# Reading a minibinder interface, substitution by substitution

A tyrosine sits beside a cysteine on one helix of a carboxymuconolactone decarboxylase-like domain-containing protein from Bacillaceae, offering both an aromatic ring and a hydroxyl group to a partner. The site around it includes a proline-rich loop and several lysines. This protein is the target for a 71-residue minibinder.

Target sequence: MPWIKPVKQKEMKELQINGNIPEPSPLFDRLLANDPSIYEAFLPLQKAIKETDLPDDLREAVITFVSMKNGCQYCTESHSKLLQDYVNVNDVKEWLQDYPQSTMSEEWKAVLSYADKLIAKPVEVTKEDVERLSESGYTPKQISQINQTVAYTSYTNQLSIGLGL

Starting binder: DRELLEEIYREEARRRGDDPDDPRALDFFLFYAFYFAGADGDDDDTPAERRRYFRKLAQNFLTGTHKDAYQ

The predicted pose of the binder on its target:
């Protein structure tokens, strides 16, 4: 249950903001829309993350993995279901949690290892982790997109967790 | 509202030719409706407005359209 009142679905339809507001609006959007200005600023960032040229399956794997590690149940459950459509494994959450021993590619393991170290407390990521991404064939643009996807996911994880999702 | 959501889900599943009594699909729909979309009560909704909202949730879930709204 949310810890603050979400904007009502009727009120979401009345927002005077730029951007594509999902209908019906999810709880996440309705909580963020308590400040319409911040929500309006968020929408183009979300769009940009969804429109990176990272493979859709890799992007969903990163989002799901980071959400699991940060303990966001709301984000983990929604994105694990999206990921399930892309990958032929019985349990995507277990597959991601055990990523060093999972059947995924070495390129994927490099991405998940980078994410794992970036969100670790204390932070463990180093230059060598970025070099591994380069050696796996990721371009500087894609490495920036991986970095942004991890940071964006942590941002939405905190928004969700901190408001009782 | 759980009972109303279940009723509407089954109606929409029947209309599509899906199994209205698949317990895994129903449990997943209820998770989507309550946890993700927030089908909690709005005291201002009329009964007709609430049924229309719940029908939209069921339609989006059964067609997979609900996935477009995931963060």
């Amino acid at each position: 249950m949310p810890w603050i009142k979400p904007v009502k679905q009727k009120e979401m339809k009345e927002l005077q903001i730029n951007g594509n507001i999902p209908e019906p609006s999810p709880l996440f959007d309705r909580l963020l829309a308590n400040d319409p200005s911040i929500y309006e600023a968020f929408l183009p960032l979300q769009k940009a993350i969804k429109e990176t040229d990272l493979p859709d399956d890799l992007r969903e794997a990163v989002i799901t993995f980071v959400s699991m590690k940060n303990g966001c149940q709301y984000c983990t459950e929604s994105h694990s279901k999206l990921l399930q459509d892309y990958v032929n494994v019985n349990d995507v959450k277990e597959w991601l949690q055990d990523y060093p021993q999972s059947t995924m590619s070495e390129e994927w393991k490099a991405v998940l290892s980078y994410a794992d170290k970036l969100i670790a407390k204390p932070v463990e990521v180093t230059k060598e982790d970025v070099e591994r991404l380069s050696e796996s064939g990721y371009t500087p643009k894609q490495i920036s997109q991986i970095n942004q996807t991890v940071a964006y996911t942590s941002y939405t994880n905190q928004l969700s967790i901190g408001l009782g999702l | 509202d759980r009972e109303l959501l279940e009723e509407i889900y089954r109606e929409e599943a029947r209309r599509r030719g899906d199994d209205p009594d698949d317990p895994r699909a129903l449990d997943f729909f209820l998770f989507y409706a309550f946890y993700f979309a927030g089908a909690d009560g709005d005291d201002d909704d009329t009964p007709a407005e609430r049924r229309r909202y719940f029908r939209k949730l069921a339609q989006n879930f059964l067609t997979g359209t609900h996935k477009d709204a995931y963060q």

The structures are computed rather than measured, and every effect on binding is a judgment from how a prediction model rates the interface. Each mutant is compared with the parent sequence, meaning the best design up to that point.

## F28Q+Y35E

What happens when two aromatic residues on binder helix 2 turn polar? Phe28 rests against target Lys81, while Tyr35 contacts target Tyr74 and Leu165 and hydrogen-bonds to the Tyr74 backbone.

Predicted binding is essentially unchanged, so the parent sequence stays. Gln28 finds no lasting partner, and Glu35 only grazes target Leu27 and Tyr74. A new hydrogen bond from binder Asn60 to the target Glu23 backbone may offset the losses.

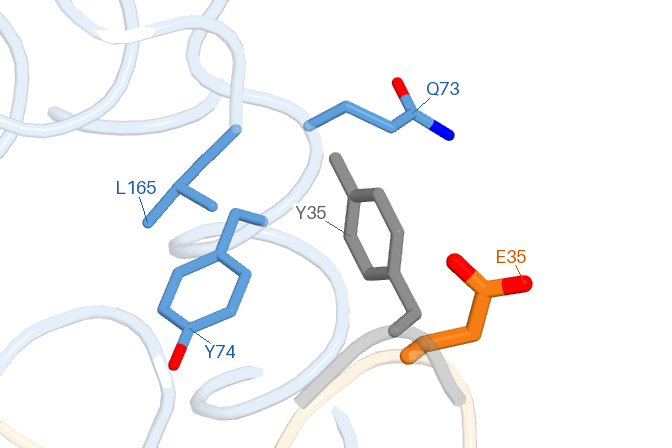
Y35E, with the old side chain in gray, the new one in orange, and target Gln73, Tyr74 and Leu165 in blue. Throughout, dashed lines are the polar contacts of just the one model drawn; a bond that most other predictions lack is treated as absent in the text.

## D45F+Q71P

Binder loop residue Asp45 forms a salt bridge with target Lys10, and the terminal Gln71 touches target Phe28. How do phenylalanine and proline fare in their places?

The mutant ranks better and becomes the parent sequence. Phe45 lies against target Gln9 and Lys10. Pro71 contacts target Phe28, Tyr74 and Thr156, and its backbone hydrogen-bonds to His79. Elsewhere, binder Asn60 gains a bond to the target Glu23 backbone, while binder Asp42 leaves target Lys8. Either substitution could help by burying nonpolar surface, and this mutant alone cannot separate them.

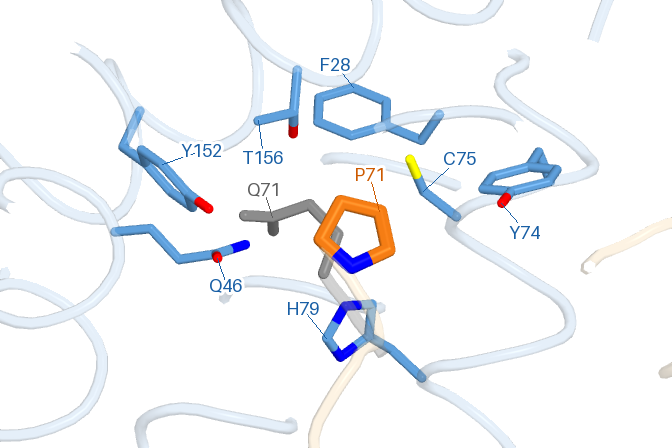
Q71P among target residues including Phe28, Tyr74, His79 and Thr156.

## Y35H+A37L

What do histidine and leucine bring to binder helix 2? In the parent sequence, Tyr35 leans on target Gln73 and Tyr74, and the Ala37 backbone hydrogen-bonds to target Arg30.

The pair ranks about the same and is not kept. His35 makes only glancing contact, and binder Pro71 loses target Thr156. Leu37 retains the backbone bond and reaches target Pro24 and Pro26. Gains and losses may cancel, or neither may matter much.

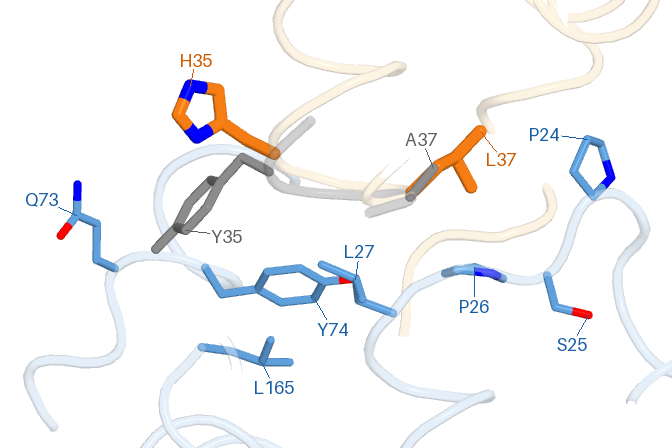
Y35H+A37L beside target Pro24, Pro26, Leu27, Gln73 and Tyr74.

## P71Q

The binder's Pro71 sits against target Phe28, Tyr74 and Thr156. What if it reverts to glutamine?

Predicted binding holds steady, and proline stays in the parent sequence. Gln71 loses Thr156 but keeps the aromatic neighbors and the backbone bond to target His79. Since this mutant differs from the start only by D45F, the earlier gain appears to belong to Phe45.

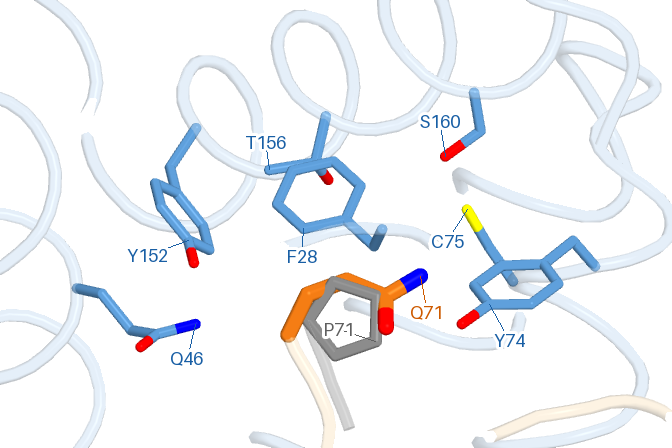
P71Q with target Phe28, Tyr74, Tyr152 and Thr156 among its surroundings.

## F28D

How does an acid compare with the ring of binder Phe28, which lies along target Lys81?

Predicted binding is improved, and F28D is carried forward. Asp28 forms a salt bridge with the same lysine. A lysine offers both a hydrocarbon stem and a charged tip, and from this spot on helix 2, pairing with the charge seems a useful way to engage it.

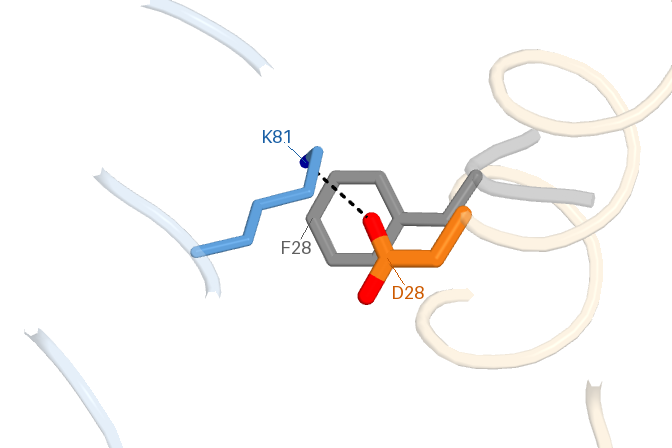
F28D next to target Lys81.

## N60K

Asn60, on binder helix 3, hydrogen-bonds to the backbone of target Glu23. What does a longer, positive side chain do here?

The ranking hardly moves, so asparagine remains. Lys60 gives up the hydrogen bond and settles against target Pro24, apparently trading one modest contact for another.

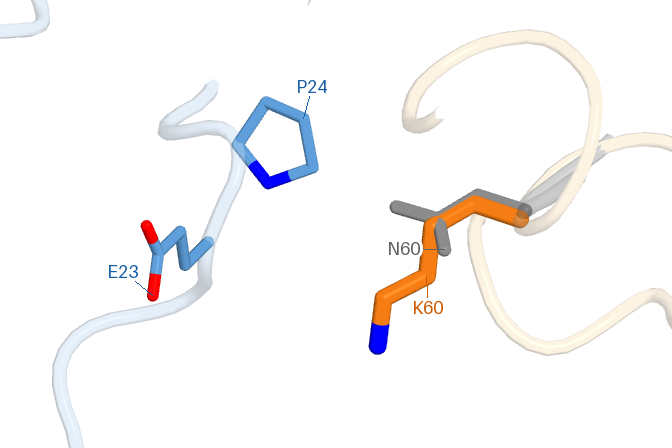
N60K near target Glu23 and Pro24.

## P71I

How does isoleucine serve at the binder's tail, where Pro71 meets target Phe28, Tyr74 and Thr156 and bonds through its backbone to His79?

It gives a comparable predicted binder, and the parent sequence stands. Ile71 touches target Phe28, Tyr74 and Cys75, and its backbone bond moves to Tyr152. With glutamine, proline and isoleucine ranking alike, this position looks permissive.

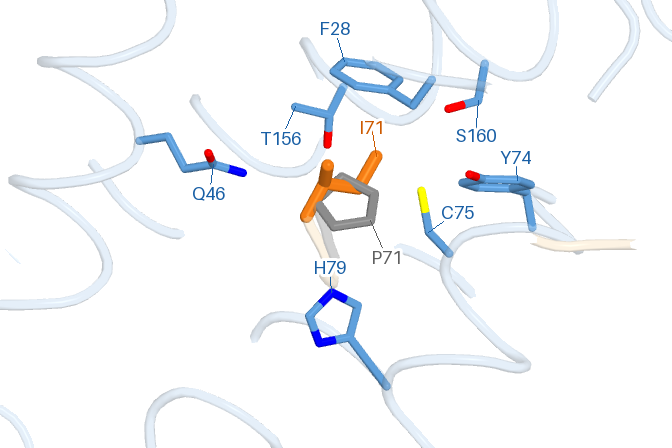
P71I amid target residues including Phe28, Tyr74, Cys75 and His79.

## F36V

Phe36, on binder helix 2, presses its ring against target Pro26 and Tyr74. Its backbone hydrogen-bonds to Tyr74 and to the backbone of target Leu27. What follows from shrinking it to valine?

The mutant is a better predicted binder and takes over as the parent sequence. Val36 keeps the backbone bonds while shedding the ring's contacts. Binder Phe31 gains target Ser78, although binder Tyr35 loses its bond to the Tyr74 backbone. A smaller side chain may let the helix sit more comfortably against the target.

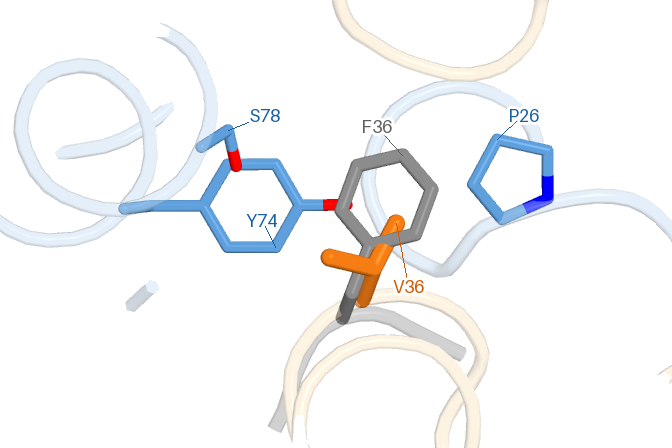
F36V with target Pro26, Tyr74 and Ser78.

## Y32V

Binder Tyr32, a turn earlier on the same helix, only brushes target Pro24. How does valine do there?

Predicted binding is reduced, so tyrosine stays. Val32 has no persistent target contact, and although the binder's tail picks up target Pro22, Gln46 and His79, the contacts do not explain the drop. One possibility is that Tyr32 supports the binder's own fold.

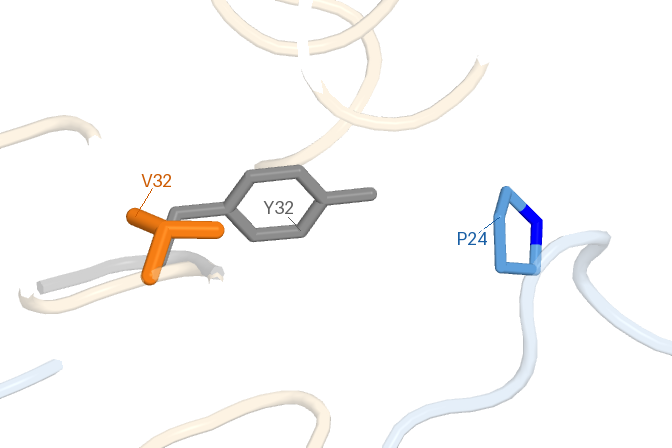
Y32V near target Pro24.

## G38M+F45E

What comes of putting methionine and glutamate into the binder's loop? Gly38 skims target Leu27 and Arg30, while Phe45 covers target Gln9 and Lys10.

This mutant ranks worse and is set aside. Met38 reaches target Met1, Pro2 and Leu27, with a backbone bond to Arg30, but Glu45 holds on to nothing. Binder Asp44 loses its links to target Lys8 and Lys10, and binder Val36 loses its bond to target Tyr74. Removing the ring is a plausible cause, though methionine could share responsibility.

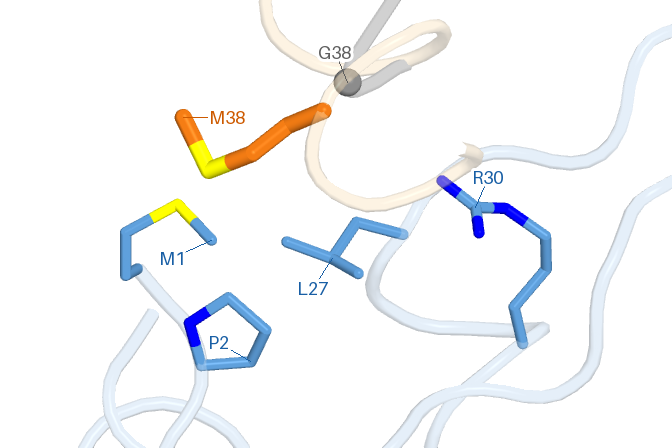
G38M beside target Met1, Pro2, Leu27 and Arg30.

## K56R

Lys56, on binder helix 3, rests on target Pro24. Does it matter which basic residue sits there?

Predicted binding is about the same, and lysine is retained. Arg56 preserves the proline contact and adds a salt bridge to target Glu23. Water competes for exposed charges, which may be why the extra pairing brings so little.

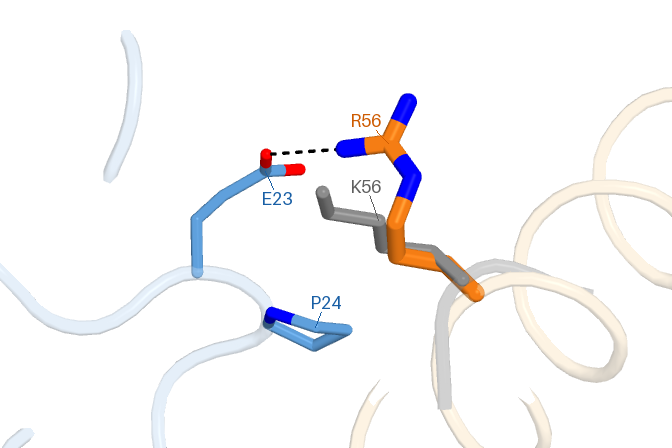
K56R with target Glu23 and Pro24.

## D28Y+Y70A

Binder Asp28 pairs with target Lys81, while binder Tyr70 contacts target Ser78 and Leu82 and bonds through its backbone to Lys50. What if the first position gains a ring and the second loses one?

The mutant ranks level with the parent sequence, which stays. Tyr28 lies along Lys81, Ala70 keeps the backbone bond and touches target His79, and binder Pro71 adds target Cys75. Given the F28D result, changes at the tail may compensate for the lost salt bridge, but neither substitution is tested alone.

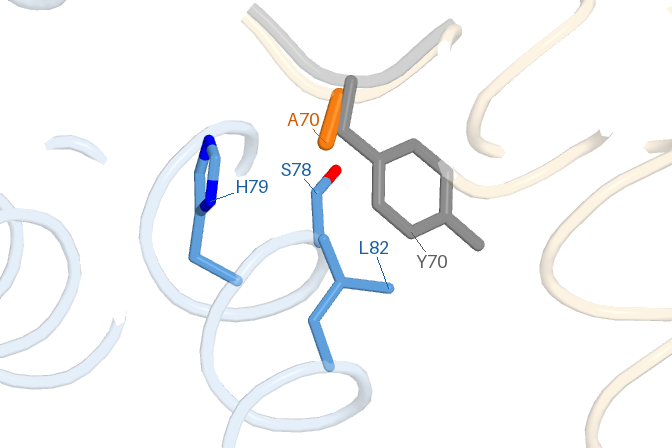
Y70A alongside target Ser78, His79 and Leu82.

## F45I

How does a branched hydrophobic residue compare with binder Phe45, whose ring lies over target Gln9 and Lys10?

The mutant is a poorer predicted binder and is dropped. Ile45 makes no sustained contact, and target Lys10 also loses its backbone hydrogen bond with binder Asp44 and its salt bridge with binder Glu49. Hydrophobicity alone seems insufficient: a broad, flat ring may hold this stretch of the target in place for neighboring residues.

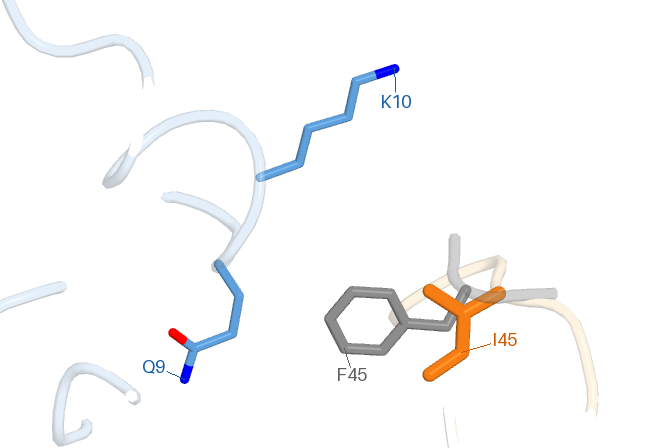
F45I beside target Gln9 and Lys10.

## D68A

Asp68, on binder helix 4, hydrogen-bonds to target Lys50 through its backbone. What does trimming it to alanine do?

Predicted binding is effectively unchanged, and the substitution is not adopted. Ala68 makes the same bond, which needs only main-chain atoms, so the acidic group probably contributes little.

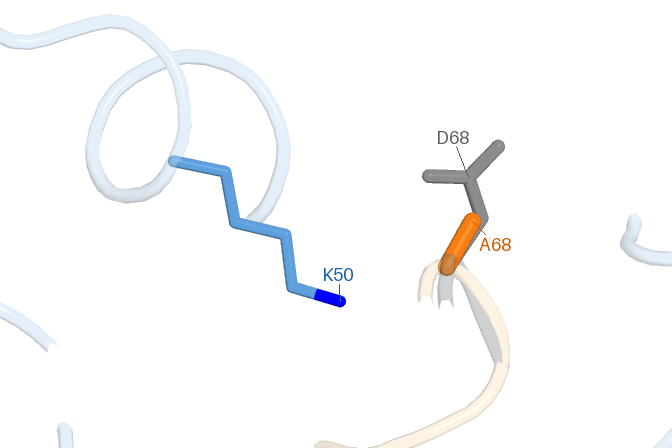
D68A next to target Lys50.

## A37L+F45L

What about leucine in place of both binder Ala37, whose backbone bonds to target Arg30, and binder Phe45, the partner of target Gln9 and Lys10?

The combination ranks worse, leaving the parent sequence as it is. Leu37 again adds target Pro24 and Pro26, but Leu45 disengages, and binder Asp44 loses its bond to Lys10. The resemblance to F45I, along with the neutral Y35H+A37L result, suggests the missing ring is the cause without proving it.

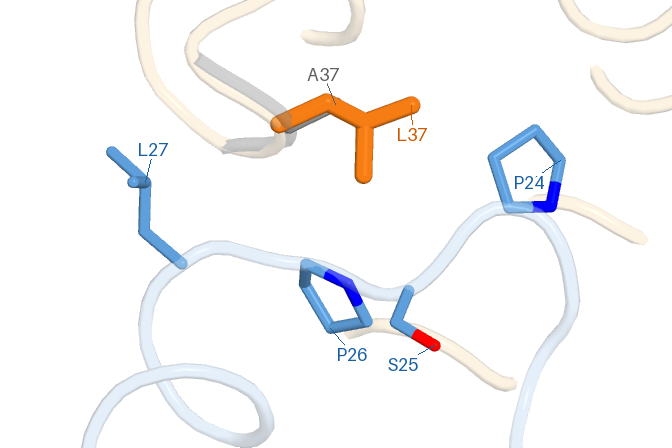
A37L along target Pro24, Ser25, Pro26 and Leu27.

## D43N+A69G

Binder loop residue Asp43 touches target Gln9, bonds to its backbone and forms a salt bridge with target Arg30. On binder helix 4, Ala69 meets target Pro26. What is the effect of removing a charge and a methyl group?

The ranking stays much the same, and neither substitution is kept. Asn43 maintains the Gln9 interactions and hydrogen-bonds to Arg30, while Gly69 has only faint contacts. A neutral hydrogen bond appears to be an adequate stand-in for this salt bridge.

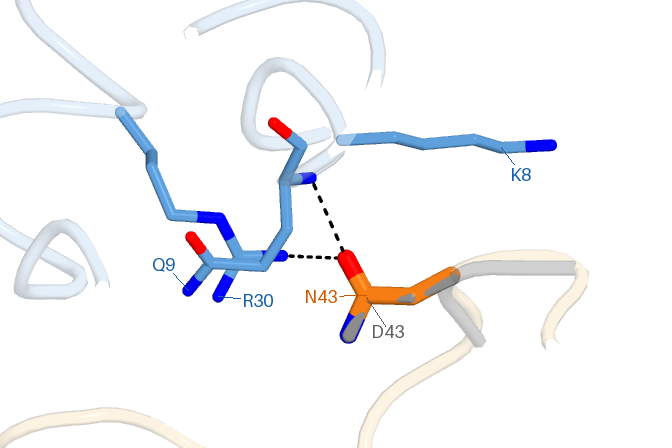
D43N with target Lys8, Gln9 and Arg30.

## V36W

Binder Val36 engages target Leu27 and Tyr74 through backbone hydrogen bonds. How does tryptophan fare in its place?

Predicted binding is sharply reduced, and valine stays. Trp36 keeps those bonds and contacts target Pro26 and Tyr74, much as phenylalanine does, so the contacts alone give no warning. The order of valine, then phenylalanine, then tryptophan follows size, suggesting that bulk here strains the fit between the proteins.

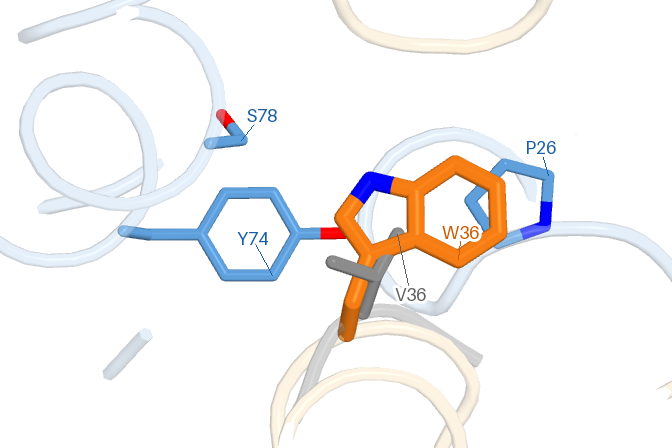
V36W with target Pro26, Tyr74 and Ser78.

## A69T

What does a slightly larger residue do at binder Ala69, which touches target Pro26?

The mutant is a similar predicted binder, so alanine remains. Thr69 contacts target Pro22 as well as Pro26, and binder Lys56 gains target Glu23. The position seems to accept several small residues without a clear preference.

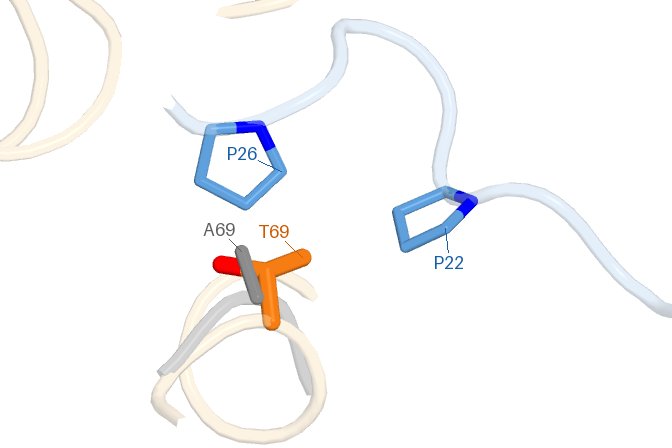
A69T near target Pro22 and Pro26.

## What this target wants from a binder

The best design overall carries F28D+F36V+D45F+Q71P. It ranks far better than the start, and its interface is predicted with confidence.

Final binder: DRELLEEIYREEARRRGDDPDDPRALDDFLFYAFYVAGADGDDDFTPAERRRYFRKLAQNFLTGTHKDAYP

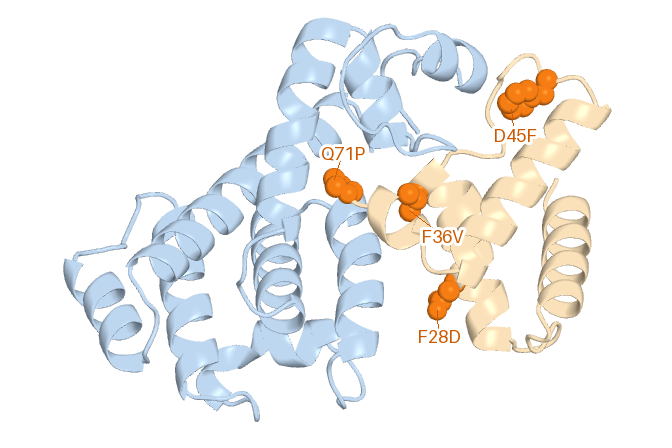
The final complex, with the target in pale blue, the binder in pale orange, and side chains that differ from the start as orange spheres.

The predictions favor a compact side chain at binder position 36, where the backbone bonds to target Leu27 and Tyr74. They favor phenylalanine at 45, lying over target Gln9 and Lys10, with binder Asp44 and Glu49 pairing with the nearby target lysines. At 28, aspartate facing target Lys81 is preferred to phenylalanine, although tyrosine is tolerated alongside Y70A.

Binder Phe31, Tyr53, Leu57 and Lys67 also line the modelled interface, but they are never varied, so their needs remain open. Binder positions 56, 60, 68, 69 and 71 accept the alternatives tried, as do 35, 37, 43 and 70 in certain pairs.

The predictions argue against large rings at binder position 36, especially tryptophan, against aliphatic or acidic residues at 45, and against replacing Tyr32 with valine. Extra contacts alone are a poor guide to predicted binding here: the same phenylalanine that is favored over target Gln9 and Lys10 is disfavored against target Pro26 and Tyr74.